Q: What is the target, and where does the binder sit?

A: It is a DUF2283 domain-containing protein from Actinomycetes. The site spans several strands and neighbouring loops, with many acidic side chains. All structures and outcomes here are computed predictions, with no binding measurements behind them.

Q: The target sequence is: MHIEYDQENDTAYVSLVARIADGAAVRQVTVEAPGGKADLNLDFDASGHLLGIEVIGARAALPAELLGRDEPRG

The starting minibinder, our first working design, is: SKELREELVKKLVAILKKNGLRPGKVFEAIAKYVSEEEADEVIDKVFEELEKQGLKLPFTPEELKKQYKRYYRRMKQQ

In silico complex, binder last:
């Protein structure tokens, strides 16, 4: 499990598996975060297994340490 | 213009293909270049272009339009 943060778009992707093959996600379910501050896109495979989650509005929806924003500069 | 819009649609499709078909990767680009009024049409054209290329998204055009409208409102209220 790992998290990728895209600062330019303020999106994060939480991967529950080491690699998601092209086309593996066949159904996406969107959940609105509390207060409408972000969207969570849940990617499911054909078997109904959750592969990963895209977080749109990541700064508002995820603790800063998960995005690598609390690390010392240097 | 219509020529710029067609080129934008192709760029949006390319971004989606490069980034695992993730909506969040294209919304900033749509918001920069497309008015709120035109966004539904641009999204429809993105799906049309993907279908021509034999690709299928794991969500519908209606789902993406609704998600984009929430994104757009969040962006404009800051």
């Amino acid at each position: 499990m790992h998290i990728e943060y895209d600062q330019e778009n303020d999106t994060a992707y939480v991967s529950l598996v080491a690699r998601i093959a092209d086309g593996a996600a066949v159904r996406q379910v969107t959940v609105e975060a509390p207060g409408g501050k972000a969207d969570l896109n849940l990617d499911f495979d054909a078997s109904g297994h959750l592969l990963g989650i895209e977080v749109i509005g990541a700064r508002a929806a995820l603790p800063a340490e998960l995005l690598g924003r609390d690390e010392p500069r240097g | 213009s219509k020529e710029l819009r067609e080129e934008l649609v192709k760029k949006l499709v390319a971004i989606l293909k490069k980034n695992g078909l993730r909506p969040g990767k294209v919304f900033e680009a749509i918001a920069k270049y497309v008015s709120e009024e035109e966004a539904d049409e641009v999204i429809d054209k993105v799906f049309e272009e993907l279908e021509k290329q034999g690709l299928k998204l794991p969500f519908t055009p209606e789902e993406l339009k609704k998600q984009y409208k929430r994104y757009y409102r969040r962006m404009k209220q800051q």

In helix 4, binder E63 forms a salt bridge with target R27. Does E63R do anything to binding at all?

A: Yes, it is predicted to weaken it, so E63 stays. The arginine only grazes target T30, and binder P58 loses a backbone hydrogen bond to target Q28. Reversing the charge probably sacrifices a useful attraction to R27.

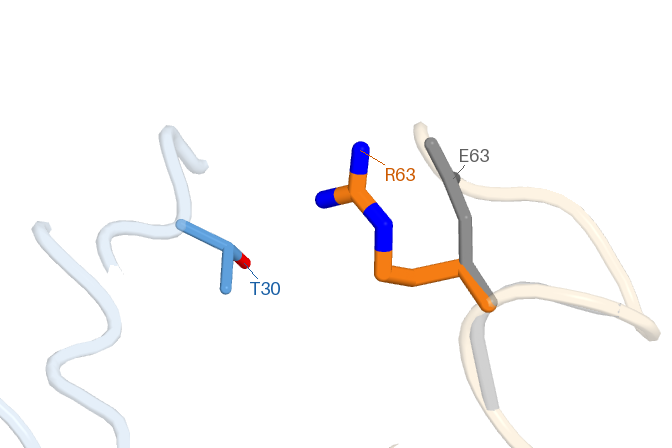
E63R is shown near target T30, with the old side chain gray, the new one orange and target residues blue. Only one of the repeated predictions is pictured each time, with dashes for its possible hydrogen bonds; some don't hold up in repeat predictions, and the text doesn't count them.

Q: Binder loop residue N19 has no steady target contact. Would N19P hurt the binder's grip?

A: No, it should improve it, and it joins the working design. The proline rests against target I20 and D22, while binder L21 gains contacts with target A25 and Q28. The rigid ring may both supply packing and shape the loop.

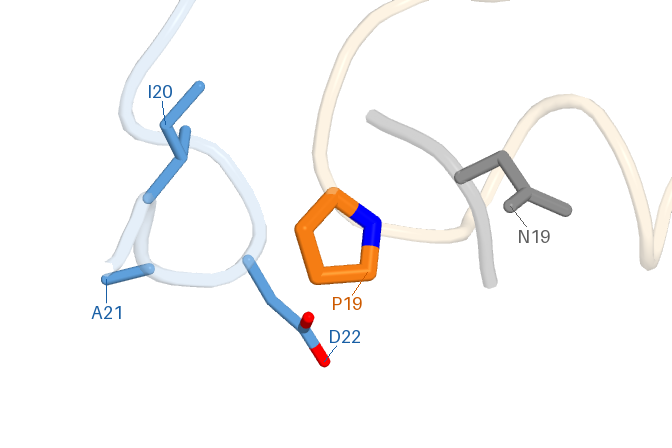
N19P is shown with target I20, A21 and D22.

Q: Binder Y71, in helix 4, hydrogen-bonds to target N9 and lies against I56. Is Y71N likely to reinforce the interaction?

A: No, it is predicted to undermine it badly, so Y71 stays. Asparagine bonds to target D39 instead, apparently a poor exchange for a large ring that covers hydrophobic I56 and carries a hydroxyl out to N9.

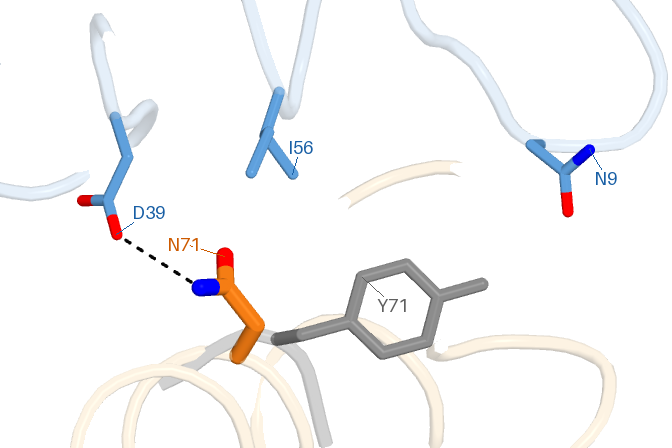
Y71N is shown with target N9, D39 and I56.

Q: Binder loop residue R22 pairs with target E4 and leans on Y13 and E54. Would R22P make a stronger or weaker candidate?

A: Much weaker, the prediction suggests, and it is dropped. No reliable bound arrangement emerges, so there are no new contacts to interpret. Proline may distort this part of the loop while removing the longer side chain's packing.

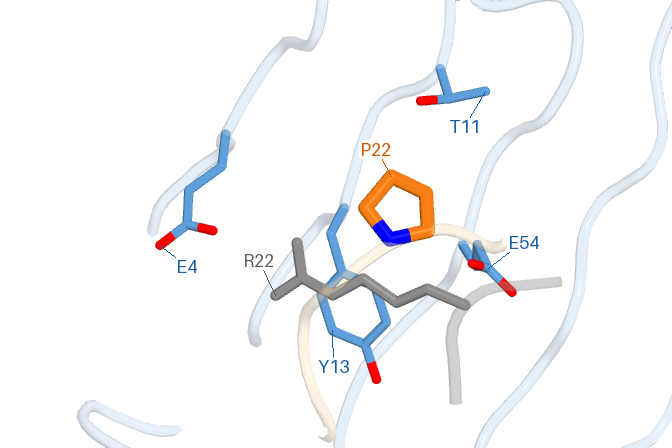
R22P is shown with target E4, T11, Y13 and E54.

Q: In helix 2, binder E28 touches target N9 and sits near the like-charged D6 and E8. How does E28N compare with the working design?

A: It probably underperforms, so E28 stays. Asparagine removes the repulsion and hydrogen-bonds to N9, but binder G24 loses its backbone bond to that same residue. That exchange may be unfavourable, though the contacts don't clearly explain the result.

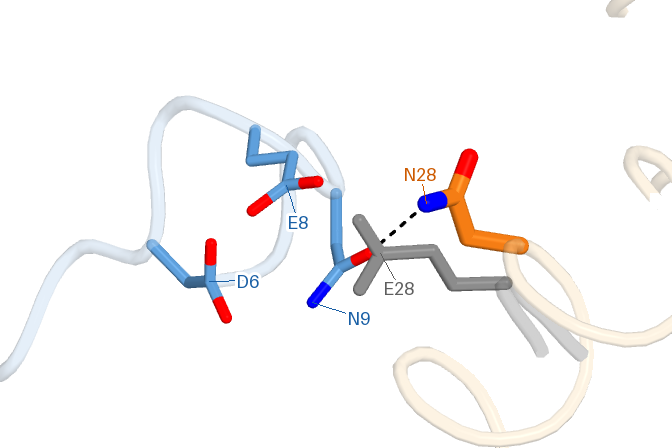
E28N is shown with target D6, E8 and N9.

Q: Back to binder R22, with its salt bridge to target E4 and packing against Y13 and E54. True or false: R22L binds about as well as the working design?

A: True, as modelled, and the working design is unchanged. Leucine loses the salt bridge but keeps both packing partners, suggesting that packing matters more here than charge.

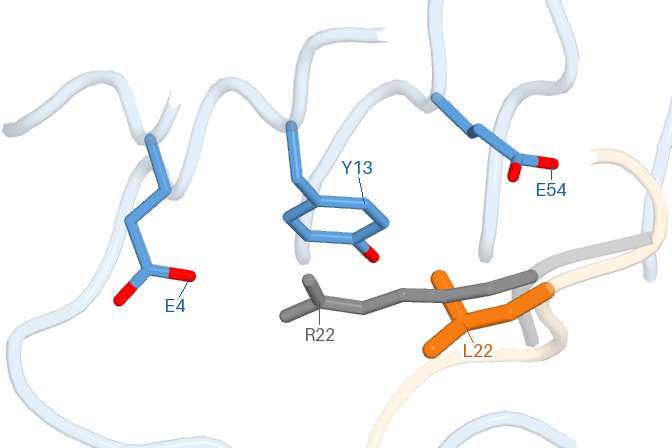
R22L is shown with target E4, Y13 and E54.

Q: Binder K25, in helix 2, forms a salt bridge with target D6. Does K25T affect binding at all?

A: Yes, predicted binding weakens sharply, so K25 stays. Threonine merely brushes target N9 and E54, and hydrogen bonds from binder G24 to target N9 and binder R74 to target A38 disappear. A short, neutral side chain seems ill suited to this acidic patch.

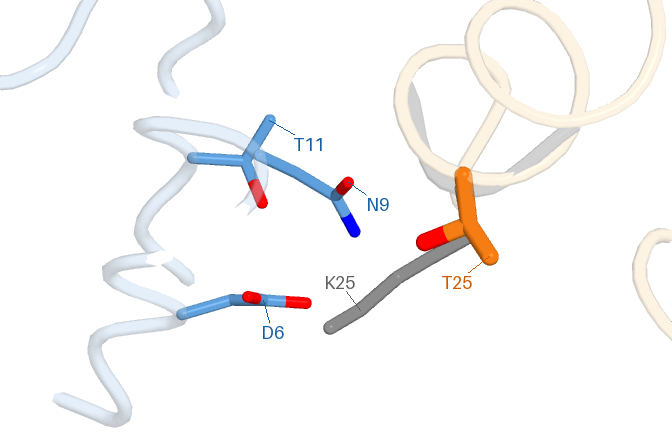
K25T is shown with target D6, N9 and T11.

Q: Binder Q67, in helix 4, hydrogen-bonds to target D39 and N41. Would Q67K hurt the grip?

A: Yes, it is expected to weaken it greatly, and it is rejected. Lysine bonds to target Q28, pairs with E54 and touches I56. The binder shifts, and its P19 and L21 lose contacts. The new charge may favour partners that pull the interface out of register.

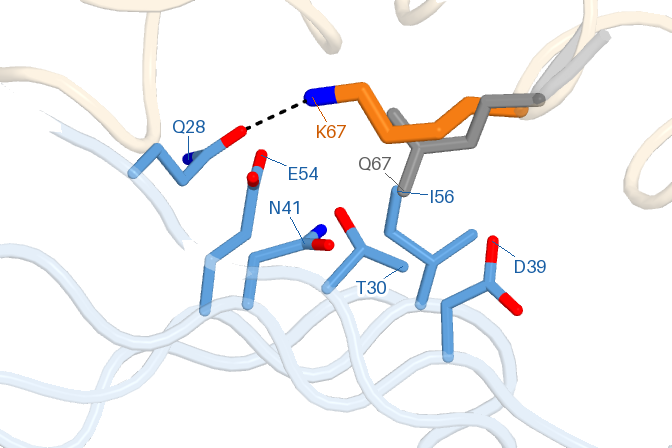
Q67K is shown with target Q28, T30, D39, N41, E54 and I56.

Q: Binder P23, in helix 2, only skims target Q28, N41 and E54. Is P23K likely to reinforce the interaction?

A: Yes, the predicted gain is large, and the working design takes it on. K23 hydrogen-bonds to target Q28 and, through its backbone, to E54, although binder L21 lets go of Q28. Lysine offers a long polar side chain and a backbone NH that proline lacks, and either could explain the gain.

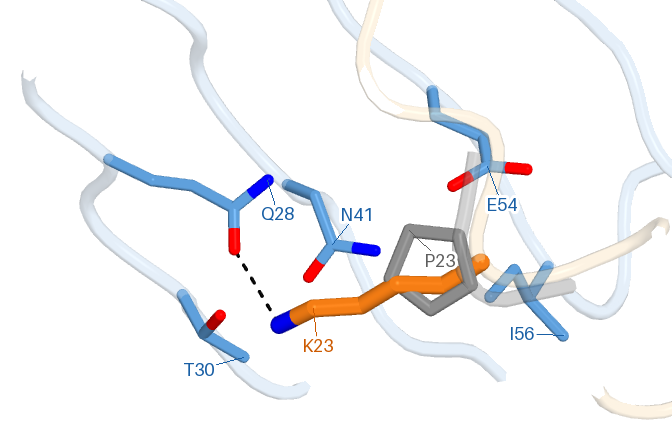
P23K is shown with target Q28, T30, N41, E54 and I56.

Q: In helix 4, binder R74 bonds to the backbone of target G36 and K37, lies against K37 and A38, and pairs with D39. Is R74T a stronger or weaker candidate?

A: Far weaker, by prediction, so R74 stays. Threonine makes no lasting target contact. It presumably lacks both the reach to hold that loop and the charge to attract D39.

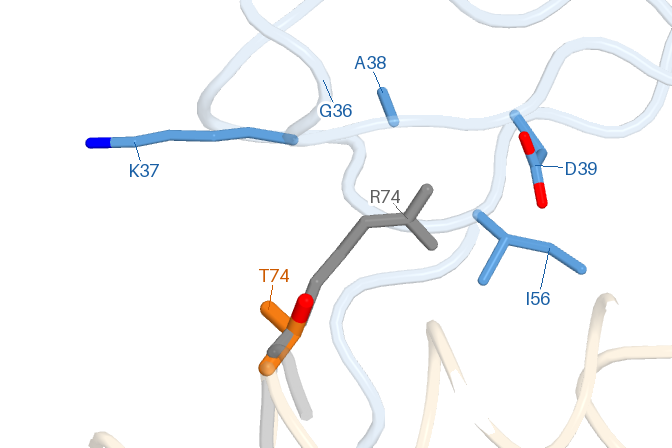
R74T is shown with target G36, K37, A38, D39 and I56.

Q: Binder G24, in helix 2, uses its backbone to hydrogen-bond to target N9 and E54. Evaluate G24Y against the working design.

A: It probably falls far short, so glycine stays. Tyrosine keeps the E54 bond and meets target T11 and I56, but the N9 bond goes, as do some contacts made by binder L21, Q67 and R70. The bulky ring may keep the binder from seating closely.

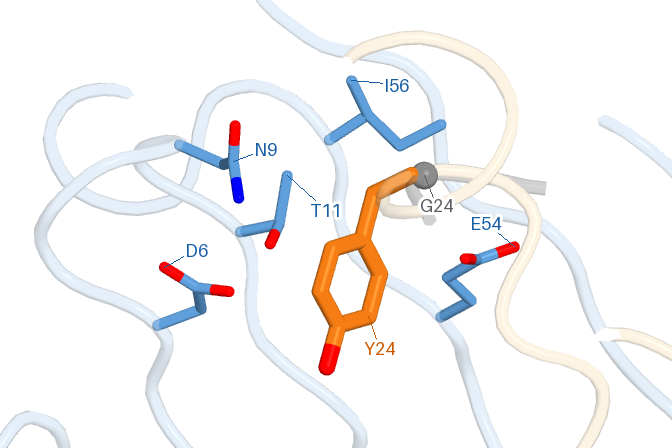
G24Y is shown with target D6, N9, T11, E54 and I56.

Q: Binder R70, in helix 4, forms salt bridges with target E32 and D39. True or false: R70Y leaves binding about equal?

A: False; it is predicted to bind worse and is set aside. Tyrosine hardly reaches D39, and binder Y71 loses its packing against target I56. A neutral ring seems a poor substitute for a positive charge between two acids.

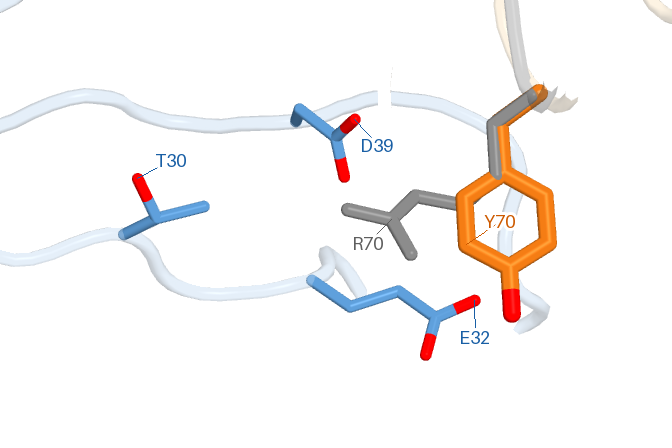
R70Y is shown with target T30, E32 and D39.

Q: With P23K in place, binder Q67 touches target T30 and bonds to D39 and N41. Does Q67K do anything to binding in this setting?

A: Yes, predicted binding again drops steeply, and Q67 stays. This time the binder's placement is too uncertain for contacts to explain it. Lysine may simply be unable to reproduce the bonds of glutamine's amide, which can both donate and accept.

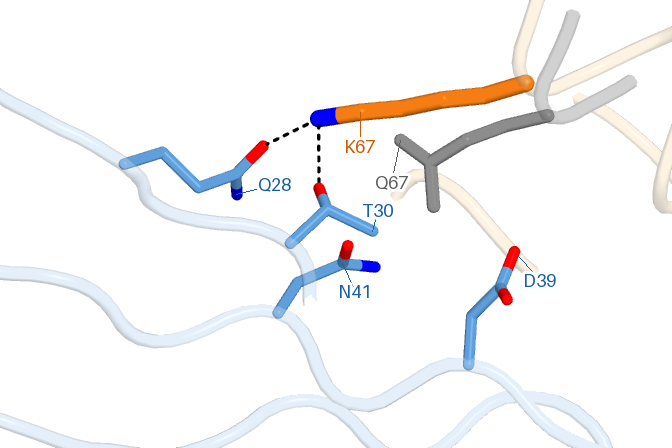
Q67K is shown with target Q28, T30, D39 and N41.

Q: Binder loop residue G20 makes only glancing contact with target Y13, I20 and D43. Would G20K hurt the grip?

A: No, it is predicted to improve it, and it enters the working design. Lysine lies along target Y13 and E4 and forms a salt bridge with E4. Its hydrocarbon stem and charged tip plausibly outweigh the packing lost by binder L21 and F59.

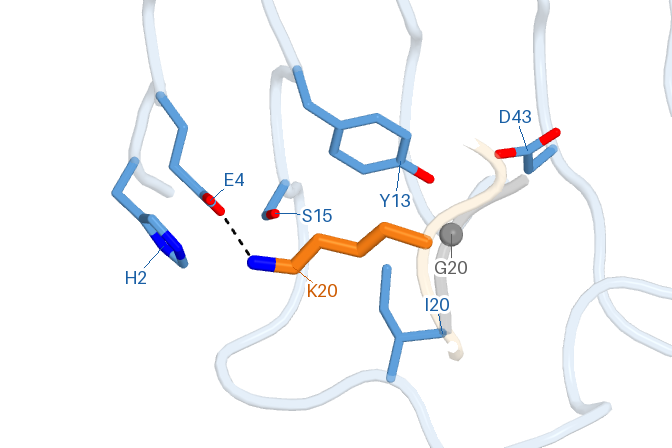
G20K is shown with target H2, E4, Y13, S15, I20 and D43.

Q: Binder Q67 still touches target T30 and bonds to D39 and N41. Is Q67R likely to reinforce the interaction?

A: No, it is expected to undermine it, so it is not kept. Arginine retains T30 and forms salt bridges with target E32 and D39, but gives up N41. Binder R22 also loses its bridge to target E4. As with lysine, added charge seems not to replace the amide's fit.

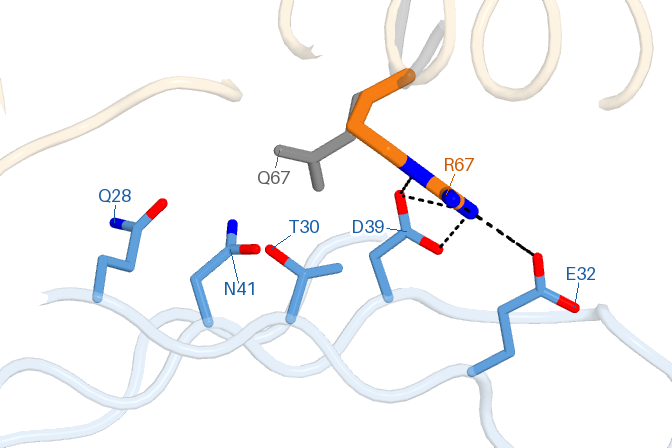
Q67R is shown with target Q28, T30, E32, D39 and N41.

Q: Binder K25 still pairs with target D6. Would K25R be a stronger or weaker candidate?

A: Neither; the predictions look equivalent, and K25 stays. Arginine only lightly touches target D6, N9 and E54. Given threonine's result, a long, positive side chain near these acids may matter more than one particular salt bridge.

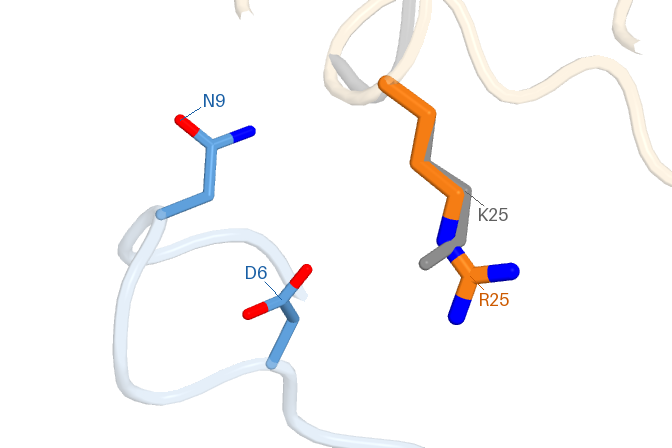
K25R is shown with target D6 and N9.

Q: Which design comes out best overall?

A: The one carrying N19P, G20K and P23K, which is predicted to bind far better than the start, with a confidently modelled interface. Its sequence is: SKELREELVKKLVAILKKPKLRKGKVFEAIAKYVSEEEADEVIDKVFEELEKQGLKLPFTPEELKKQYKRYYRRMKQQ

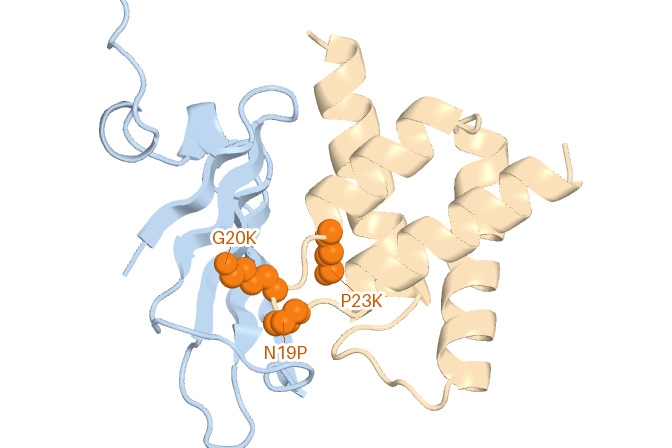
The final complex shows the target in pale blue and the binder in pale orange, with side chains that differ from the start as orange spheres.

Q: What does this target want from a binder?

A: The predictions favor long, positive side chains facing its acids: binder K20 at target E4, lysine or arginine at binder position 25 near target D6, and binder R70 and R74 around target E32 and D39. In the binder's loop and helix 2, they favor proline at 19, a side chain that can pack at 22, such as arginine or leucine, and lysine at 23, with its backbone free to bond. Helix 4 does best keeping E63, the amide of Q67 for target D39 and N41, and the ring of Y71 for target N9 and I56.

They argue against proline at binder position 22, bulk at 24, asparagine at 28, a neutral ring at 70 and short side chains at 25, 71 or 74. They also disfavor positive charge at 63 or 67: even on this acidic surface, a charge seems to help only where it fits the local geometry.